The surface that this 73-residue minibinder covered on the phage portal protein was built from helices, adjoining strands and a loop, with hydrophobic side chains set among charged ones. All structures and binding outcomes here were computed, not measured.

Target sequence: MSSLKAFLNPIQTENREVFISDRFQENGEKVPFVIRPISQDENETIIRKHTKKDKKKENEYFDRVAYNQDLVSTAVVEPDLKSDELQRAYGVIGESKLLAKMLYVGEYADLMKEVQELSGLDKDINDDIEEAKN

Starting binder: GNEEAREIARFLRSRGQRLLLIMFLNFADELEADKRKGKISINTLENLIFLIRQLKVKGYSEIAQRVIEYAFQ

Predicted complex (target, then binder):
């Protein structure tokens, strides 16, 4: 197949530096977050992790909030959210709790948007919904 | 639910899309409850947006459109 080499050696989407807040500085210079793209396999793994059987019902339940928290924290390469020192400084245990403690509401929303954009999860959904509403 | 909801669920089941099926059924139950109360909650709308995103990622844009139409019928 003439296309095989392209699929064996794809161009990798690079990590992205994102300046979420001026609050994070070193020597007077802003320090960005670094995020990476999330693969389809990773996305489905996180979805499955947060899909649980409801003991009071016969059906399974998907926890969208927990998924979103896990997705964003999984995408963050810098700062290292697994750092014991960093988690202790914020008085939490766990990457997603650390991120939620570190960022204000708007900063967290901005980071989520960047993660979704880098991984292609932000397709033209709002337009489709607005058209259906009309 | 109504016939459109059953058709969407049947399609997702026939394609072996267990996770999408779970998400759709959860959404449909919440939507129907919200409609009986006379207003669609923000949580239900956020669940709709999330479901549409996952359908499009999987290449089911036609089904995503049907879910949107079901939601606002």
């Amino acid at each position: 197949m003439s296309s095989l080499k392209a699929f064996l050696n794809p161009i990798q989407t690079e990590n992205r530096e994102v300046f979420i807040s001026d609050r994070f500085q070193e020597n007077g210079e802003k320090v960005p977050f670094v995020i990476r793209p999330i693969s389809q396999d990773e996305n489905e793994t996180i979805i499955r992790k947060h899909t649980k059987k409801d003991k009071k019902k016969e059906n399974e339940y998907f926890d969208r909030v927990a998924y979103n928290q896990d997705l964003v924290s999984t995408a963050v390469v810098e700062p290292d959210l697994k750092s014991d020192e960093l988690q202790r400084a914020y008085g939490v245990i766990g990457e997603s709790k650390l991120l939620a403690k570190m960022l204000y509401v708007g900063e967290y929303a901005d980071l989520m948007k960047e993660v979704q954009e880098l991984s292609g999860l932000d397709k033209d959904i709002n337009d489709d919904i607005e058209e259906a509403k009309n | 639910g109504n016939e459109e909801a059953r058709e969407i669920a049947r399609f997702l089941r026939s394609r072996g899309q267990r996770l999408l099926l779970i998400m759709f059924l959860n959404f449909a139950d919440e939507l129907e409850a919200d409609k009986r109360k006379g207003k669609i909650s923000i949580n239900t709308l956020e669940n709709l947006i999330f479901l549409i995103r996952q359908l499009k990622v999987k290449g089911y844009s036609e089904i995503a459109q049907r879910v949107i139409e079901y939601a606002f019928q």

Each variant was made from the best design so far, the template. Substitutions always refer to the binder.

V57I in helix 3 with Q65K in helix 4 strengthened the modelled interaction and became the template. The starting binder had no reliable placement on the target. Now I57 grazed target Q40 and L121, while K65 found no consistent partner, which was too little to explain the gain.

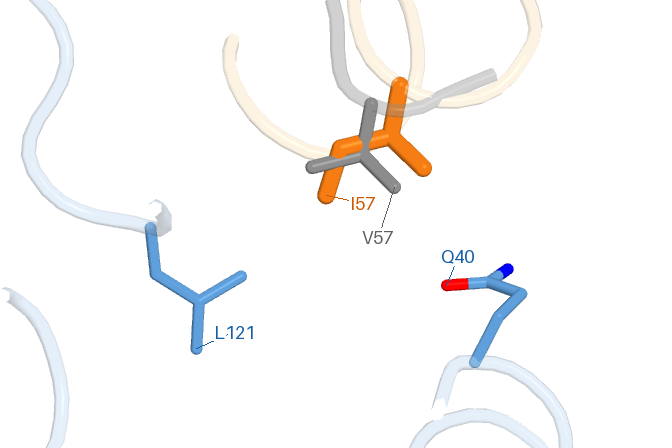
V57I near target Q40 and L121, with the old side chain gray, the new one orange and target residues blue. The close-ups each come from a single predicted structure, whose polar contacts are dashed; the text counts only contacts that most of the models share.

F50D with K56S, both in helix 3, fell far behind in the prediction. F50 had rested against target I47, F62, R64 and Y67, and K56 had formed a salt bridge with target D128. The binder lost its defined position, plausibly because a carboxylate suited that largely hydrophobic patch poorly and serine could not replace the charge pair.

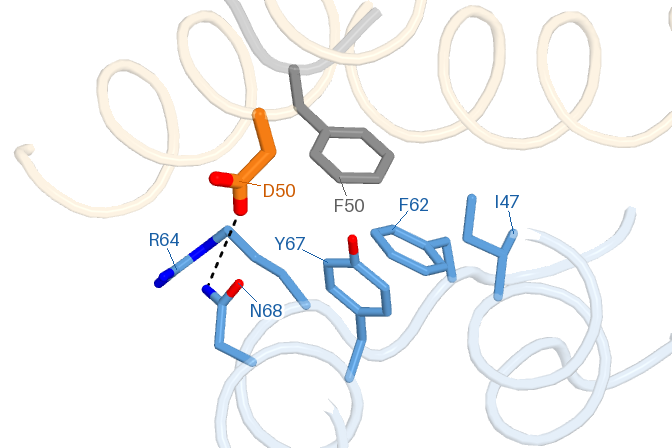
F50D among target I47, F62, R64 and Y67.

N47M, L48F and F50L in helix 3 made binding far less likely, by the model, and left the placement uncertain. Methionine could not reproduce N47's hydrogen bond to target R64, and leucine lacked F50's broad aromatic face. L48 had no regular target contact, but a bulkier residue there may have disturbed the binder's own packing.

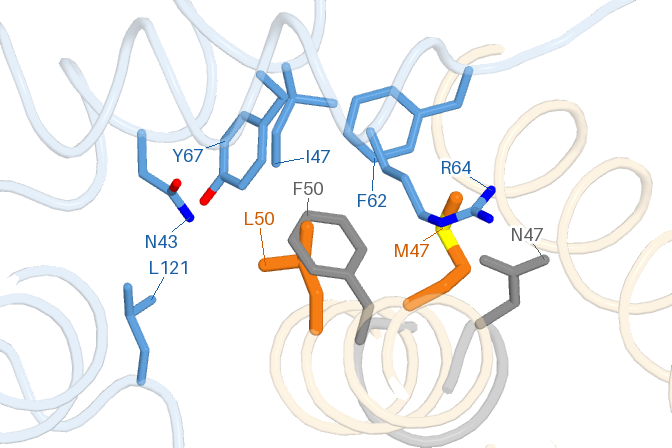
F50L and N47M beside target I47, F62, R64 and Y67.

With L19D in helix 2 and N47S in helix 3, the modelled interaction got weaker. L19 had lain against target I47, and serine may have been too short to keep N47's bond to target R64. No dependable complex emerged to show which change mattered.

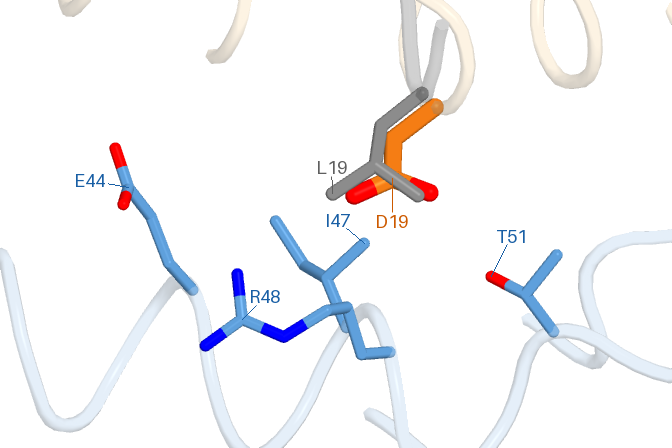
L19D near target E44, I47, R48 and T51.

L48M with F50H came out behind in the prediction, again without a settled binding mode. Histidine kept a ring at binder position 50, but a smaller, more polar one, probably a poorer match for target F62 and Y67. The methionine's share could not be separated.

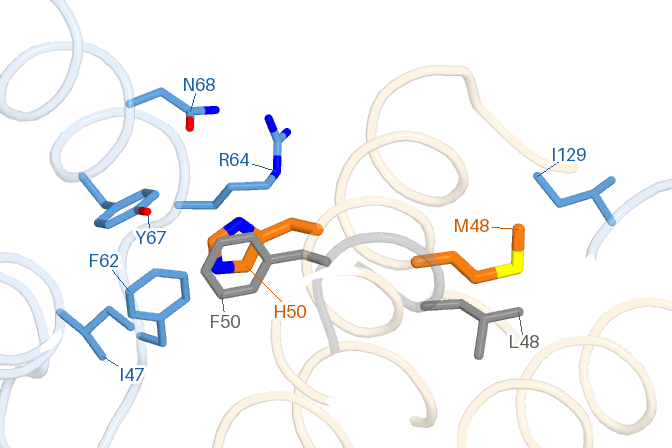
F50H and L48M with target I47, F62, Y67 and I129.

L19D with N26Q, both in helix 2, made the modelled interaction far stronger and became the template. D19 kept leucine's contact with target I47 and added a salt bridge to target R48. Q26 still lay against target Y61 and hydrogen-bonded to the backbone of F62, though no longer to that of E60. In helix 3, R53 moved its packing and backbone hydrogen bond from target L121 to K123, and binder I57 settled onto target L121. The new salt bridge was an appealing explanation, but L19D had fallen behind alongside N47S, so the accompanying substitution evidently mattered.

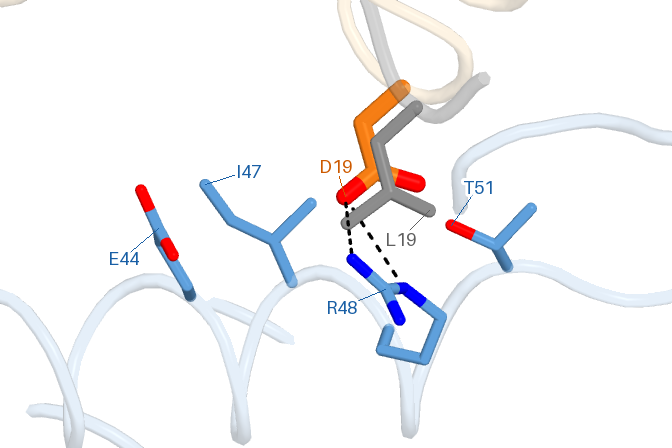
L19D beside target E44, I47, R48 and T51.

K56V in helix 3 with E69R in helix 4 left the prediction about level, and the template stayed. Valine gave up K56's salt bridge to target D128 and its hydrogen bond to the backbone of target D124. R69 touched target A132 as the glutamate had, and binder K65 joined it there. Either K56's bonds were dispensable or their loss was offset.

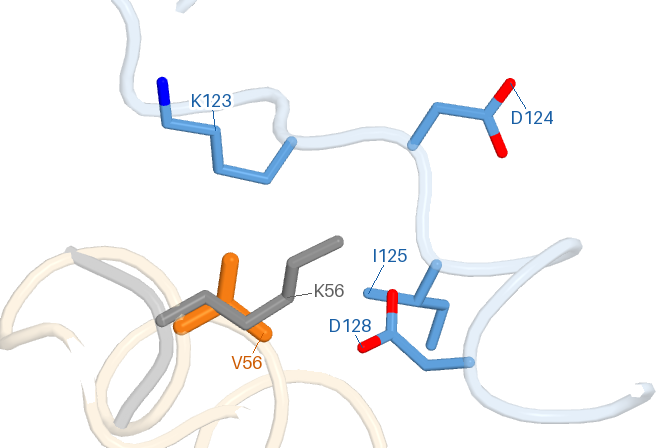
K56V near target K123, D124, I125 and D128.

R18E in helix 2 with R53T in helix 3 was far less likely to bind, by the model. Reversing the charge broke R18's salt bridge with target E60, and E18 lay against target K53 instead. T53 reached target L121 but lost the arginine's hold on target D122 and K123. New contacts, including a bridge from D19 to target K53, apparently did not compensate.

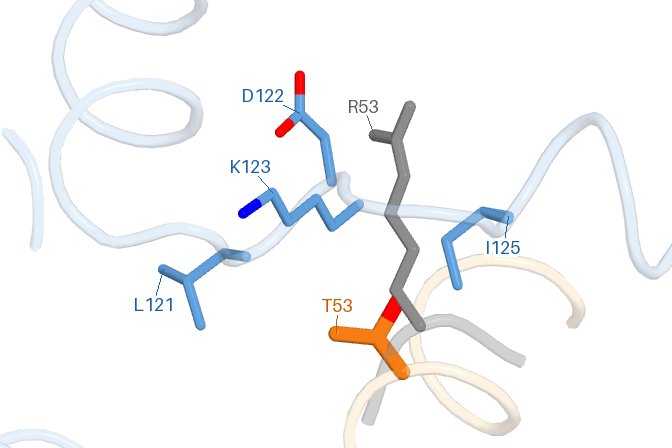
R53T beside target L121, D122, K123 and I125.

N43Q and K56W in helix 3 weakened the modelled interaction sharply. Binder N43 had hydrogen-bonded to target R64, which the longer glutamine only brushed. Tryptophan traded K56's polar bonds for packing against target K123, while I57 came away from target L121 and K123, perhaps crowded out by the large ring.

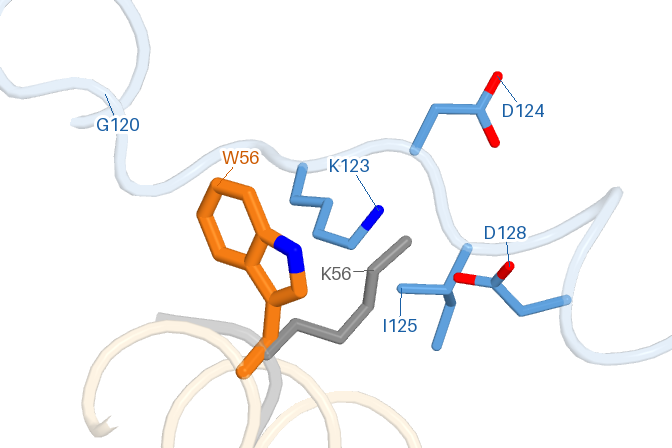
K56W near target K123, D124, I125 and D128.

I49M in helix 3 with F72M in helix 4 made no clear difference to the prediction and was not kept. M49 covered target I125 as isoleucine had, suggesting some latitude in hydrophobic shape. M72 reached target K133, whereas F72 had lacked a regular partner.

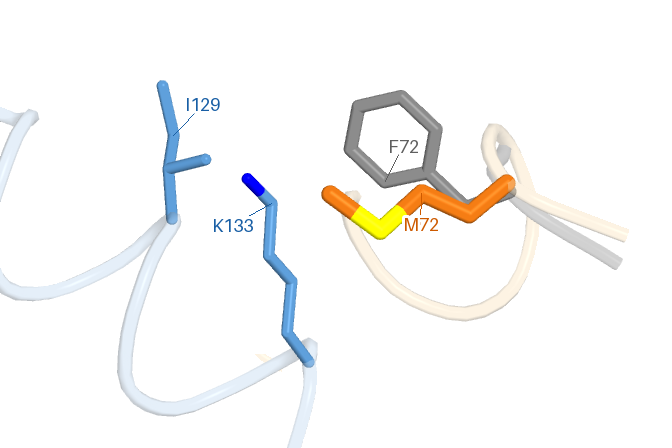
F72M beside target I129 and K133.

E46I with K58V in helix 3 came out far behind in the prediction. Two salt bridges disappeared, from E46 to target R64 and from K58 to target E44. I46 still leaned on target R64 and V58 skimmed target Q40, but nonpolar contact seemed a poor exchange for paired charges. Binder R53 also slipped back from target K123 to L121.

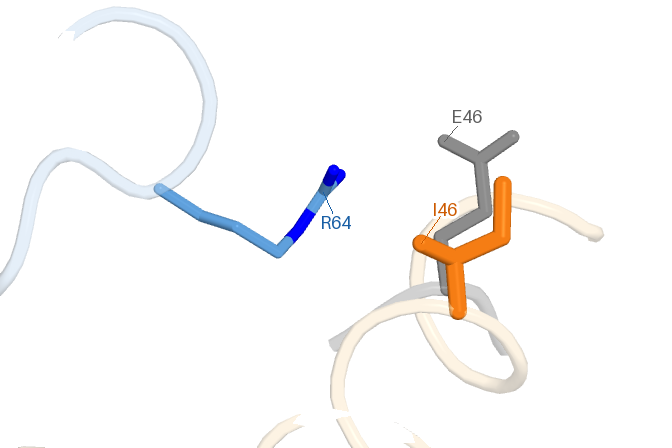
E46I next to target R64.

R18N and Q26F in helix 2 made binding much less likely, by the model, and no trustworthy placement remained. Asparagine lacked the charge that had paired R18 with target E60. Phenylalanine might have stacked on target Y61, but its side chain could not replace Q26's hydrogen bond to the target's F62 backbone.

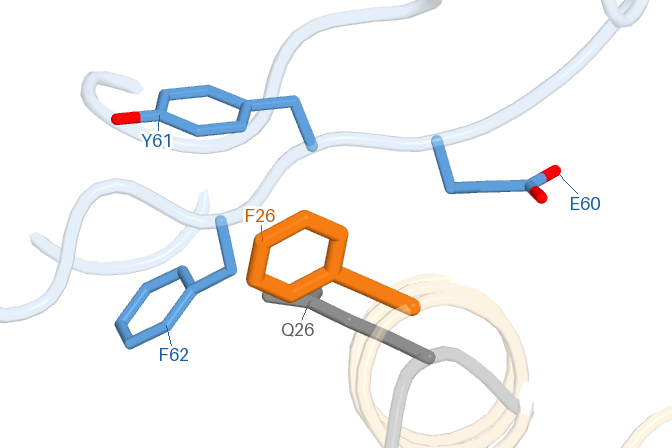
Q26F alongside target E60, Y61 and F62.

With K56R and K58M in helix 3 and I68V in helix 4, the modelled interaction became far weaker. R56 kept the bridge to target D128 but lost the backbone bond to target D124, and M58 forfeited the bridge to target E44. V68 held target I129 and A132 but no longer reached D128. These losses may have added up, especially as binder R53 and I57 also let go of target K123.

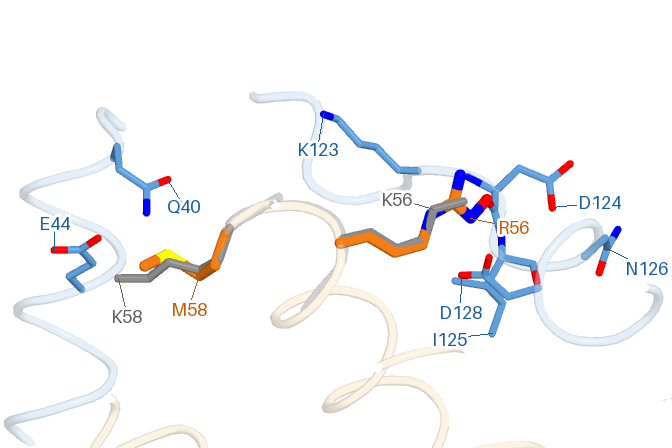
K56R and K58M with target Q40, E44, D124 and D128.

I22V in helix 2, with R53A and K56L in helix 3, dropped far behind in the prediction and could not be placed reliably. I22 had fitted against target T51, E60 and Y61, where valine offered less bulk. The other two substitutions removed side chains that had hydrogen-bonded to the target loop, probably loosening that side too.

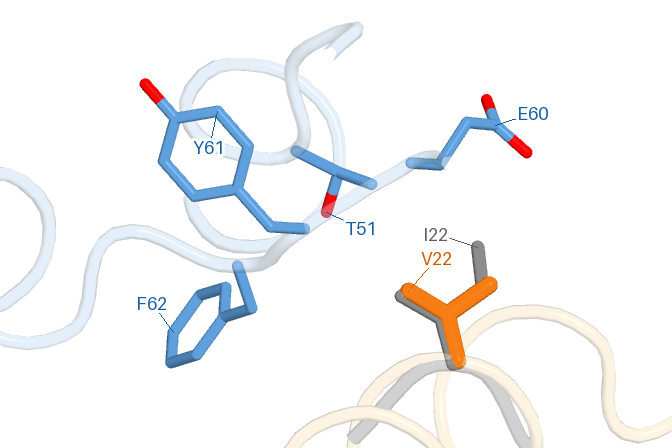
I22V, laid onto the earlier design's pose, near target T51, E60, Y61 and F62.

R18K with D19K in helix 2 greatly weakened the modelled interaction. K18 preserved the salt bridge to target E60, whereas K19 touched target I47 and R48 without the aspartate's charge pairing. A positive charge beside that arginine was the likelier culprit, though it was not tested alone. Binder I22 also lost target T51, and binder I49 lost target I125.

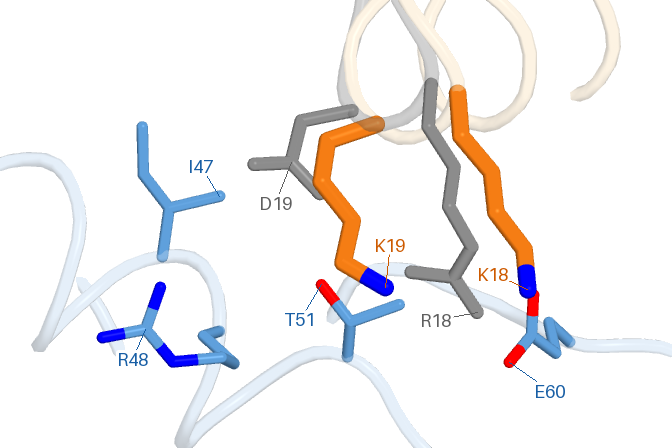
D19K and R18K near target I47, R48, T51 and E60.

Q26I in helix 2 with F50Y in helix 3 was much less likely to bind, by the model, and had no well-defined position. Isoleucine could not make Q26's hydrogen bond to the target backbone. Tyrosine added a hydroxyl that may have fitted badly where F50 had met target F62, R64 and Y67.

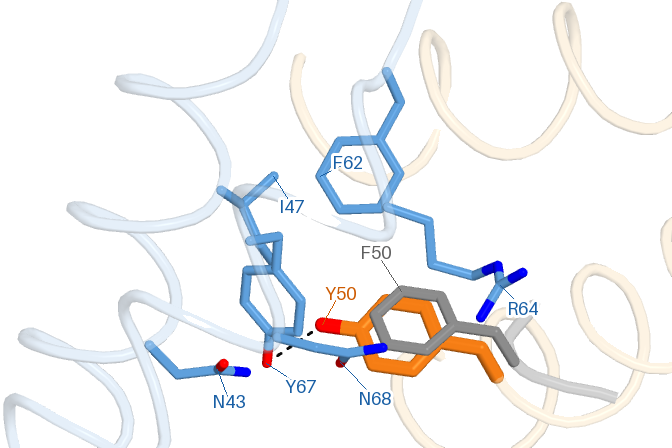
F50Y among target I47, F62, R64 and Y67.

I49V in helix 3 with I68T in helix 4 trailed far behind in the prediction. V49 no longer held target I125, and T68 kept target A132 but lost D128 and I129. Since methionine had been tolerated at binder position 49, this target helix seemed to need hydrophobic side chains with enough reach.

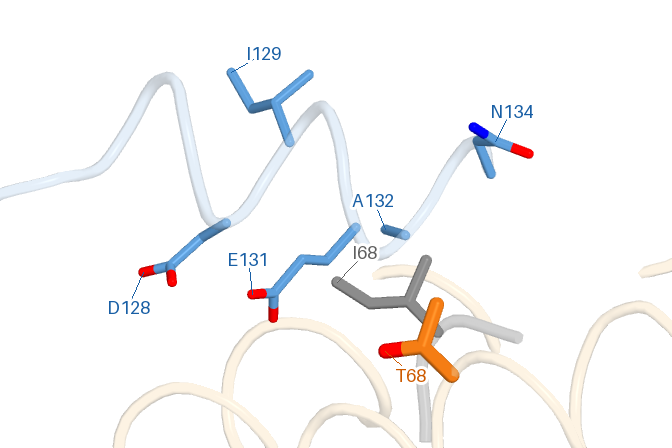
I68T beside target D128, I129 and A132.

Q54V and K58E in helix 3, with K65Y in helix 4, left the modelled interaction far weaker and the binding mode unresolved. Q54 had hydrogen-bonded to target N43, while the two lysines had bridged to target E44 and E131, respectively. None of the replacements could supply those bonds, and E58 probably repelled target E44.

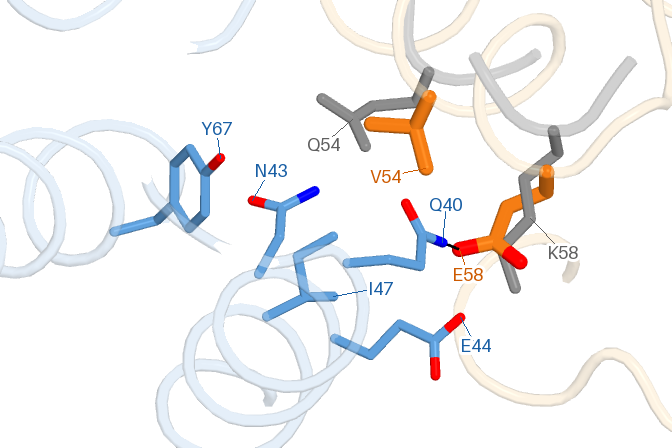
K58E and Q54V near target Q40, N43, E44 and I47.

E7A in helix 1, with I63A and E69R in helix 4, came out ahead in the prediction and became the template. Binder positions 7 and 63 had no lasting target contact before or after, and R69 touched target A132 more lightly than the glutamate had. Binder F72 gained packing against target I129, perhaps through a small adjustment of helix 4, but the substituted residues' own contacts did not explain the improvement.

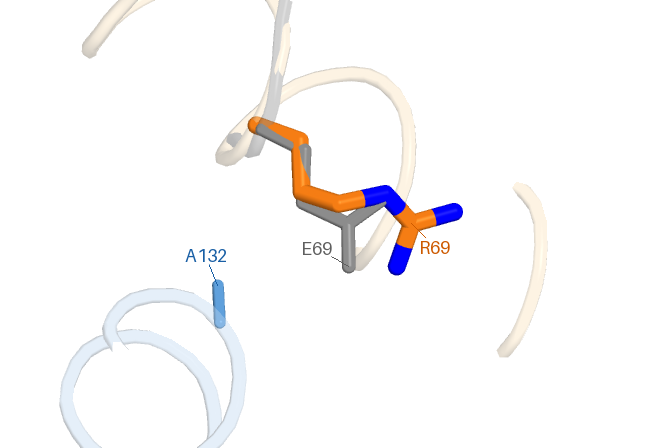
E69R next to target A132.

That variant was the best overall, with a confidently modelled interface, and stood far ahead of the starting binder in the prediction. It carried E7A, L19D, N26Q, V57I, I63A, Q65K and E69R.

Final binder: GNEEARAIARFLRSRGQRDLLIMFLQFADELEADKRKGKISINTLENLIFLIRQLKIKGYSEAAKRVIRYAFQ

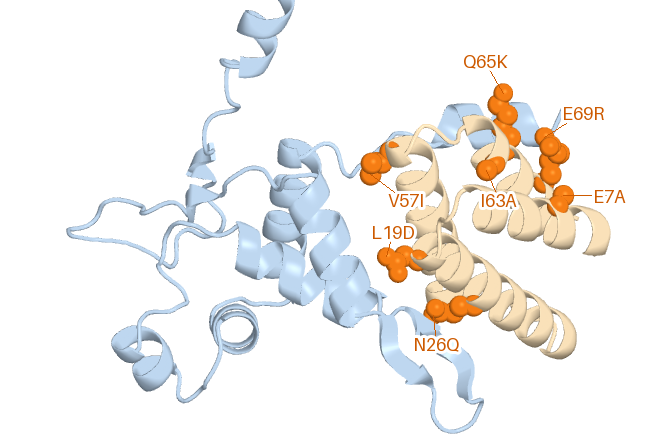
The whole final complex, with the target pale blue, the binder pale orange and side chains that differ from the start as orange spheres.

Because substitutions always came in groups, the preferences at single positions remained inferences. The predictions favored a hydrophobic center, with binder F50 against target F62 and Y67, supported by binder I22 and M23 along the target strands. They also favored substantial nonpolar side chains at binder positions 49 and 52 for target I125, 57 for target L121, and 68 and 72 for target I129.

Around that packing, the predictions favored complementary charges, pairing binder R18, D19, E46, K58 and K65 with target E60, R48, R64, E44 and E131, respectively. The preferred designs used amides for hydrogen bonds: binder Q26 to the target's F62 backbone, binder N43 and N47 to target R64, and binder Q54 to target N43. Binder R53 and K56 held the target loop, although valine was tolerated at 56 in one combination. By the model, the changes to avoid were replacing binder F50, even with another ring, shortening the interface isoleucines, reversing paired charges, and trading several polar bonds for hydrophobic bulk.